# Mutating a nanobody against an ArsD family protein

The target is an arsenic metallochaperone ArsD family protein from unclassified Theionarchaea.

Target sequence: MPVHIEIYEFRANTCCSSDSCCGPKSSTESEIMEALLRQEFGSNVDIKRKDLTTADELPPAVEEAIQEHGATIEPLTVVNGKLVAKGALPNLYEFMRIVQENLGG

Starting nanobody, numbered sequentially along the chain: EVQLVESGGGLVQAGGSLRLSCVASGIIVRDHVLAWYRQPPGNERDWVATIAGERLWYADSVKGRFTVSRDNAKNTLYLQMNSLEPEDTATYYCWDRNDDIWGQGTLVTVSS

Predicted structure:
Amino acid sequence: MPVHIEIYEFRANTCCSSDSCCGPKSSTESEIMEALLRQEFGSNVDIKRKDLTTADELPPAVEEAIQEHGATIEPLTVVNGKLVAKGALPNLYEFMRIVQENLGG
Amino acid sequence: EVQLVESGGGLVQAGGSLRLSCVASGIIVRDHVLAWYRQPPGNERDWVATIAGERLWYADSVKGRFTVSRDNAKNTLYLQMNSLEPEDTATYYCWDRNDDIWGQGTLVTVSS
């Protein structure tokens, strides 16, 4: 079974009253991490990046973290339904270890 | 240029209500992650509430008493504060997470 990873972050489109500033804020760090984990684990991971503004349902742990810490606690990383990081992504080595632990388990 | 201007603060008796406004320019409030924070005298800024899209979050200390809303036509974020307590005394700020811009703040004083 693949390890299910969800990264929750604010990706709302930013439109100023001028025409020059539309588009989601960059999520480059999470995009890079997703690519690296897919490269390392292939089909053993199922990674989704979720926009906190539009996600249909939020895991209870994500709701609780935002309730406790406010808007600055993103990104939030959930692995197989467990919140494993908040406020920053795990670094690559830590993330790989988390994935390997969940493959074994 | 992005600007946030808070207003509506003042002196109010415990149990009273106030509505704060945050008028925005240079952004469209519907599209941004916006929050209210407060700084009690001599203390750090504390999170009060966040609005992002259709989602609302409130700090436990204000849940049930405070309500965030916005008026997209007026490009304004509101904080309705009911059942005010002396510990709600603080300078209240609105914050635009997307641009990391703060307003100047509006003082709320709740007397016992």

Every structure here, and every gain, loss or tie in binding, is computed rather than measured.

## Design 1: G26→S and W57→Y

If these mutations are made to the starting nanobody, does predicted binding suffer?

Result: Yes, it suffers. In CDR2, W57 packs against target F10 and I66 and hydrogen-bonds to target E63, while G26 in CDR1 has no stable contact. The variant cannot be placed reliably, so its contacts offer no explanation. The starting nanobody remains the parent sequence, the best design so far.

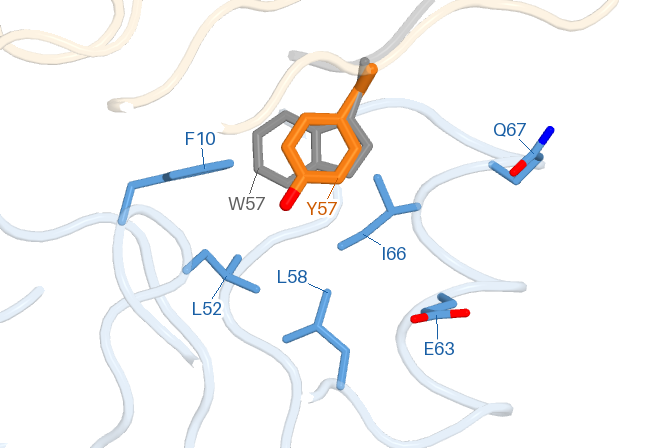
W57→Y near target F10, E63 and I66, with the old side chain gray, the new one orange and target residues blue. Throughout, dashed lines are the polar contacts of just the one model drawn; the text counts only contacts that most of the models share.

## Design 2: D31→S, T50→I and A52→G

How does this variant compare with the parent sequence in predicted affinity?

Result: It outperforms the parent, and all three mutations carry forward. In CDR2, I50 keeps threonine's contact with target A71 and adds G70, plausibly because a larger nonpolar side chain covers these small residues better. G52 gives up alanine's packing on target F10 and grazes T53. In CDR1, position 31 goes from brushing target N13 and C15 to brushing only N13. Binder R55 gains target T53 but loses its salt bridge to E63. No single mutation can take the credit.

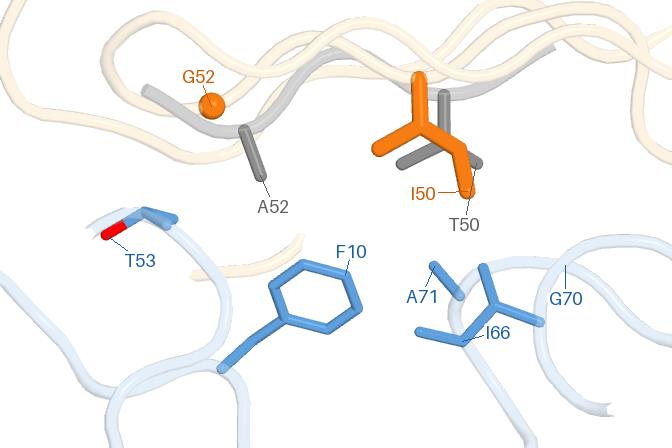
T50→I and A52→G with target F10, T53, G70 and A71.

## Design 3: I28→F and R97→K

How does this pair stack up against the parent sequence on modelled binding?

Result: Ahead of it, and both are kept. In CDR3, K97 preserves arginine's salt bridge to target E74 and its packing on F10, trading a hydrogen bond to the F10 backbone for packing against A71 and E74. The slimmer lysine may fit better, and binder R55 also regains its bridge to target E63. Neither residue at CDR1 position 28 makes a lasting contact here, though its contribution cannot be excluded.

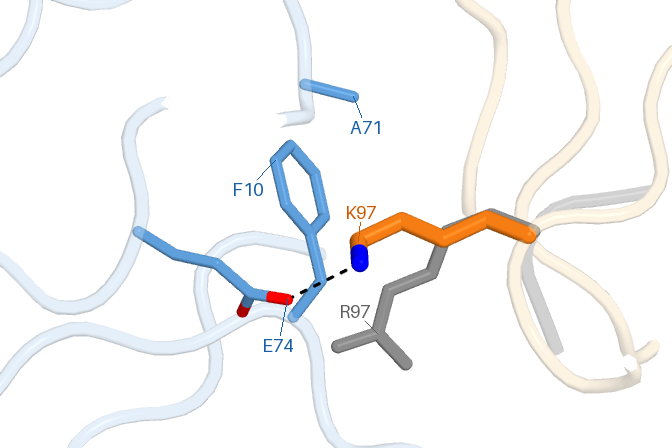
R97→K with target F10, A71 and E74.

## Design 4: G52→Q and W57→Y

Claim: this variant is a better predicted binder than the parent sequence. Agree or disagree?

Result: Disagree; it is predicted to bind far worse. No dependable pose emerges. Glutamine may crowd the spot where G52 skims target T53, while tyrosine replaces the tryptophan that spans target F10, I66 and E63. Both are dropped.

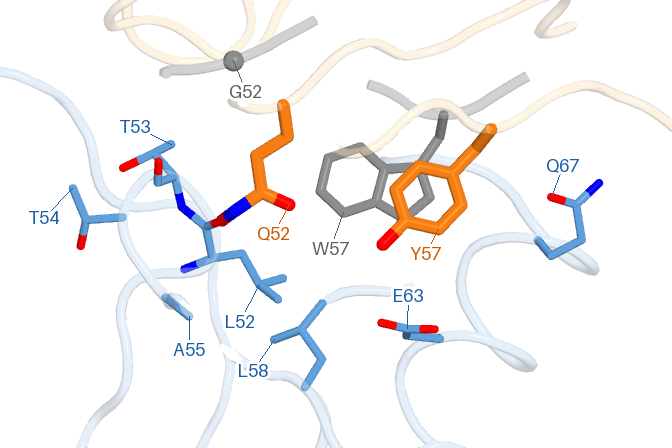
G52→Q and W57→Y near target L52, T53 and E63.

## Design 5: F28→V, R30→S and R55→E

Is this variant expected to bind more tightly than the parent sequence?

Result: No, far less tightly, and its placement is uncertain. Binder positions 28 and 30 have no regular contacts in the parent. R55 in CDR2, however, lies against target T53 and L58, hydrogen-bonds to the backbone of A55 and D56, and forms a salt bridge with E63. Glutamate would face that carboxylate with a like charge, making it the likeliest culprit.

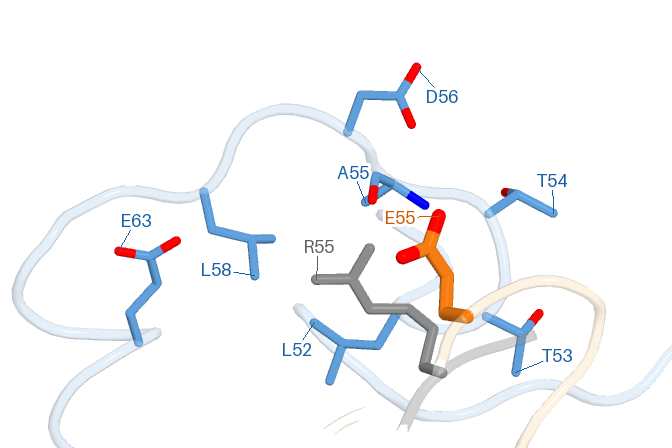
R55→E with target T53, A55, D56, L58 and E63.

## Design 6: G52→N and G53→N

If both CDR2 glycines become asparagine, does predicted binding suffer?

Result: Yes, severely. Each glycine lightly touches target T53 in the parent sequence, and the variant has no trustworthy pose. Glycine takes little room and permits unusual backbone angles, and this loop may need either property.

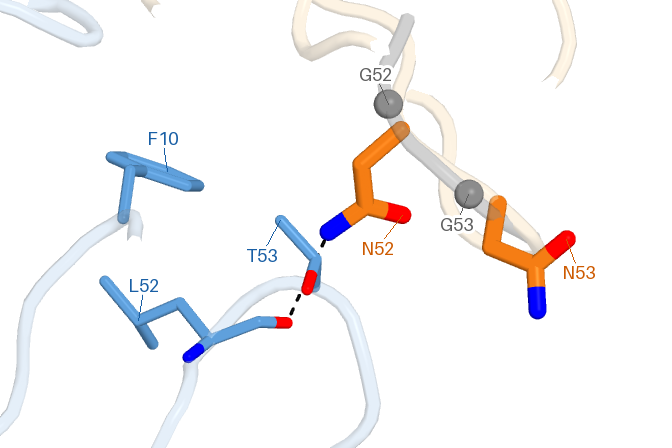
G52→N and G53→N near target F10, L52 and T53.

## Design 7: W57→Y

How does this single mutation compare with the parent sequence in predicted affinity?

Result: It falls short. Tyrosine retains target F10 and I66, adds L52 and L58, and hydrogen-bonds to the L52 backbone, but loses tryptophan's bond to E63. Binder R55 also lets go of target E63, D56 and L58. New contacts from binder W47, I50 and R55 apparently do not compensate, suggesting that the network around target E63 matters more. The drop is smaller than in design 4, implicating G52→Q in that larger loss.

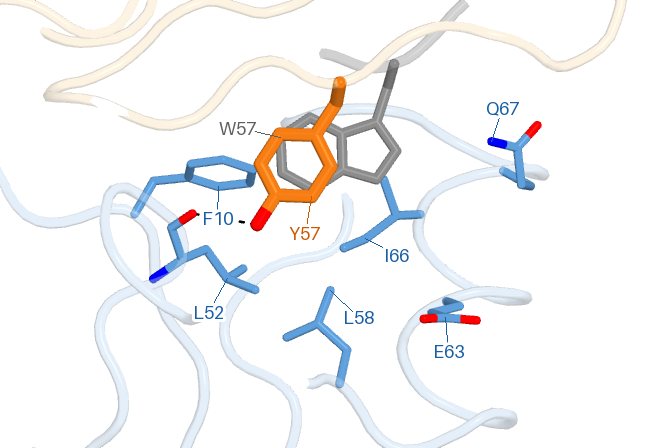
W57→Y with target F10, L52, L58, E63 and I66.

## Design 8: G26→N, G52→D and K97→P

How does this trio stack up against the parent sequence on modelled binding?

Result: Far behind it, with no reliable binding geometry. Proline cannot reproduce K97's salt bridge to target E74, and it constrains the CDR3 backbone. Aspartate adds bulk and charge beside target T53, while G26 has no steady contact to lose. The blame cannot be apportioned.

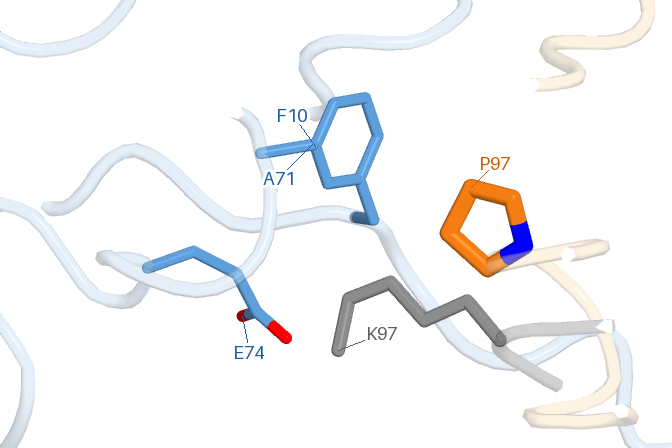
K97→P with target F10, A71 and E74.

## Design 9: F28→M

Claim: this variant is a better predicted binder than the parent sequence. Agree or disagree?

Result: Disagree; it is predicted to be about equal. Neither side chain engages the target consistently from this CDR1 position, which may explain the tie. F28 stays.

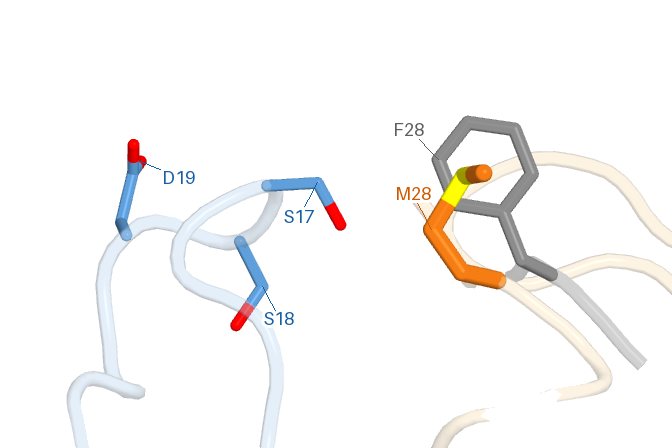
F28→M near target S17, S18 and D19.

## Design 10: I27→T

Is this variant expected to bind more tightly than the parent sequence?

Result: No, about as tightly. This CDR1 position makes no persistent contact before or after, so a smaller, more polar residue seems to matter little. I27 stays.

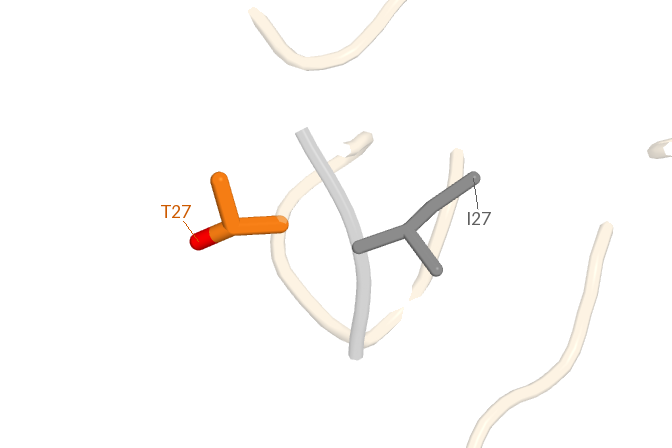
I27→T, with the old binder laid onto the new pose and no target residue close enough to draw.

## Design 11: R30→K and S31→Y

If these CDR1 mutations are made, does predicted binding suffer?

Result: No, it holds steady. Position 30 stays out of contact. Unlike S31 in the parent sequence, Y31 rests against target T14 and C15 and forms a backbone-to-backbone hydrogen bond with N13. These added contacts bring no evident benefit, and neither mutation is kept.

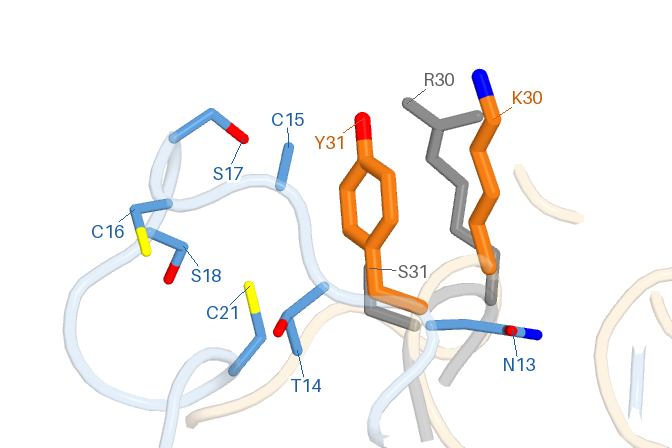
R30→K and S31→Y near target N13, T14 and C15.

## Design 12: I27→M and R55→Q

How does this pair compare with the parent sequence in predicted affinity?

Result: It falls short. Binder position 27 remains out of contact. Of arginine's partners, the shorter, neutral Q55 keeps only target T53, and binder W57 loses its bond to target E63 too. Binder W47 and D60 gain bonds to target Q67, and binder I50 reaches target F10, but losing the hold on E63 probably outweighs this.

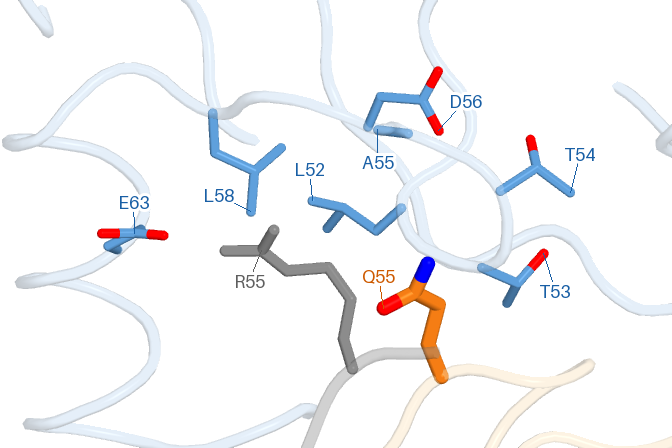
R55→Q with target T53, A55, D56, L58 and E63.

## Design 13: I50→T and G52→A

How does this pair stack up against the parent sequence on modelled binding?

Result: Behind it. T50 keeps target A71 but loses G70, while A52 returns to target F10. In the framework, W47 loses contact with target H69, and D60 loses a hydrogen bond to target Q67. Reversing these two mutations from design 2 supports I50 and G52 as a pair, without separating their effects.

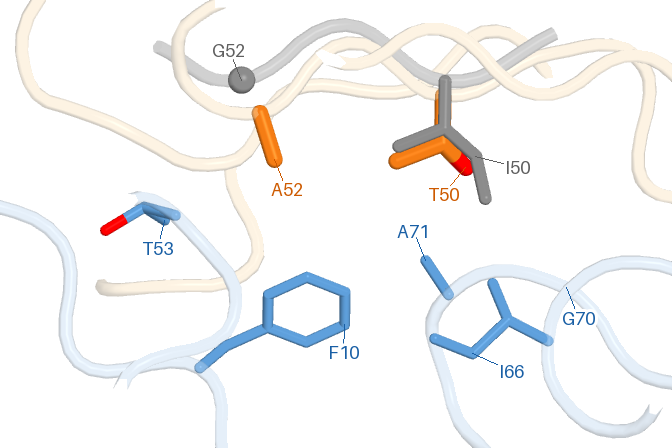
I50→T and G52→A with target F10, T53, G70 and A71.

## Design 14: I50→P, G53→D and W57→N

Claim: this variant is a better predicted binder than the parent sequence. Agree or disagree?

Result: Disagree; it is predicted to bind far worse, and its pose is unresolved. Proline may distort the strand that faces target G70 and A71. Aspartate adds charge beside target T53, and asparagine lacks the broad ring that covers target F10 and I66. Any of these CDR2 changes could contribute.

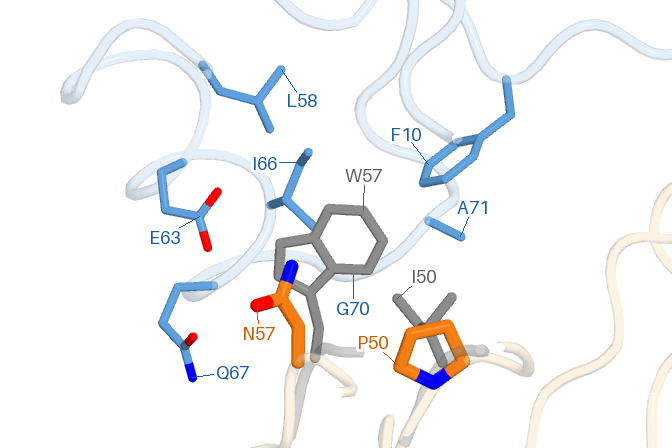
I50→P and W57→N, with the variant laid onto the earlier pose, near target F10, E63, I66, G70 and A71.

## Design 15: R30→E and Y58→I

Is this variant expected to bind more tightly than the parent sequence?

Result: Yes, more tightly, and both mutations carry forward. Position 30 in CDR1 has no settled contact with either charge. Position 58 in CDR2 bonds to target Q67 through its backbone, so isoleucine keeps that link. Binder D60 gains packing on target Q67, while binder W47 loses target H69. These small shifts do not clearly explain the gain.

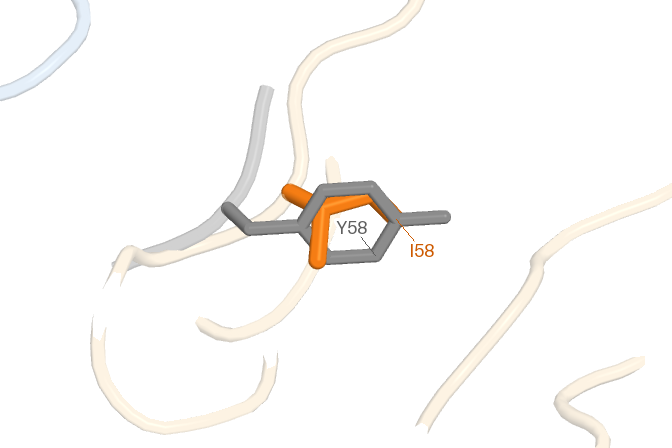
Y58→I, with no target residue close enough to draw.

## Design 16: G53→E and N98→K

If these mutations are made, does predicted binding suffer?

Result: Yes, it suffers. E53 packs against target T54 but brings a negative charge close to target D51. In CDR3, K98 touches target A12 and N13 but forfeits asparagine's hydrogen bond to the R11 backbone. Binder D60 also loses a bond to target Q67, although binder W47, E54 and R55 gain contacts. Repulsion and the lost bonds are both plausible causes.

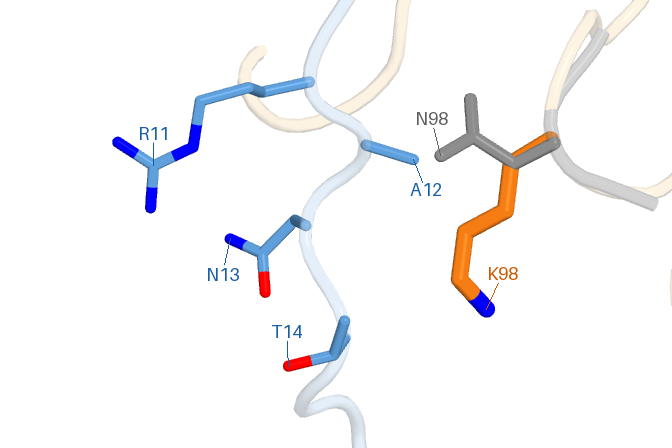
N98→K with target R11, A12 and N13.

## Design 17: A59→L

How does this single mutation compare with the parent sequence in predicted affinity?

Result: It outperforms the parent and is kept. Leucine, like alanine, only grazes target Q67 from the end of CDR2, so the benefit appears indirect. Binder W47 and D60 each gain a hydrogen bond with target Q67, and binder W57 now reaches target L52, suggesting that this stretch sits better against the target.

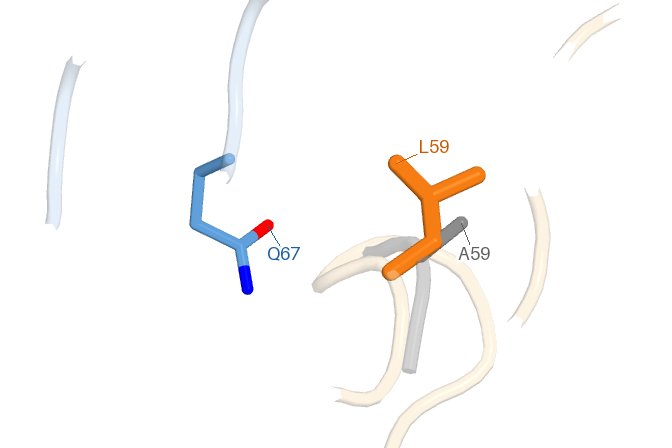
A59→L beside target Q67.

## The best design overall

Design 17 is predicted to bind far better than the starting nanobody, with a confidently modelled interface. It carries I28→F, R30→E, D31→S, T50→I, A52→G, Y58→I, A59→L and R97→K.

Final sequence: EVQLVESGGGLVQAGGSLRLSCVASGIFVESHVLAWYRQPPGNERDWVAIIGGERLWILDSVKGRFTVSRDNAKNTLYLQMNSLEPEDTATYYCWDKNDDIWGQGTLVTVSS

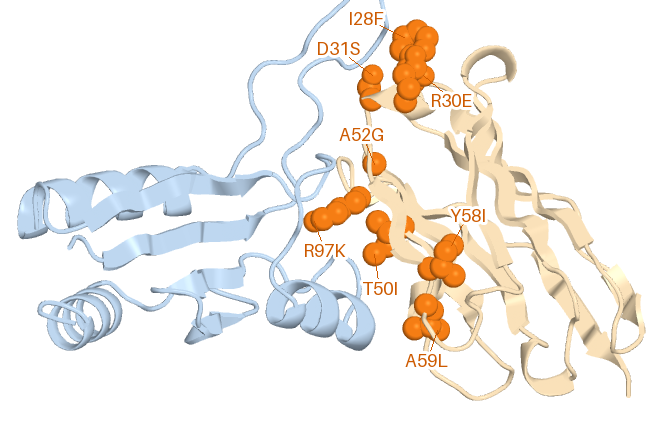
The whole final complex, with the target pale blue, the binder pale orange and side chains that differ from the start as orange spheres.

## What this target wants from a binder

The predictions favor a CDR2 anchored by tryptophan at 57, covering target F10, L52 and I66, and a long, positive arginine at 55. Both engage target E63. They also favor nonpolar isoleucine at 50, against target G70 and A71, together with glycine at 52 and 53.

Target Q67 is held by binder W47, D60 and the backbone of position 58, with leucine preferred at 59. In CDR3, the favored designs place W95 against target T72 and a positive side chain at 97, lysine in the best design, beside target E74. In CDR1, V33 contacts target F10, and in the final model F28 reaches target C16 and S17. Binder positions 27, 28, 30 and 31 nevertheless appear tolerant of change.

The predictions disfavor smaller residues at 57. Designs that remove the positive charge at 55, add side chains at 52 or 53, introduce proline at 50 or 97, or place acidic residues near target D51 or E63 also fare worse, although those mutations always come with others. Extra contacts alone do not ensure better predicted binding, especially when they cost the hold on target E63.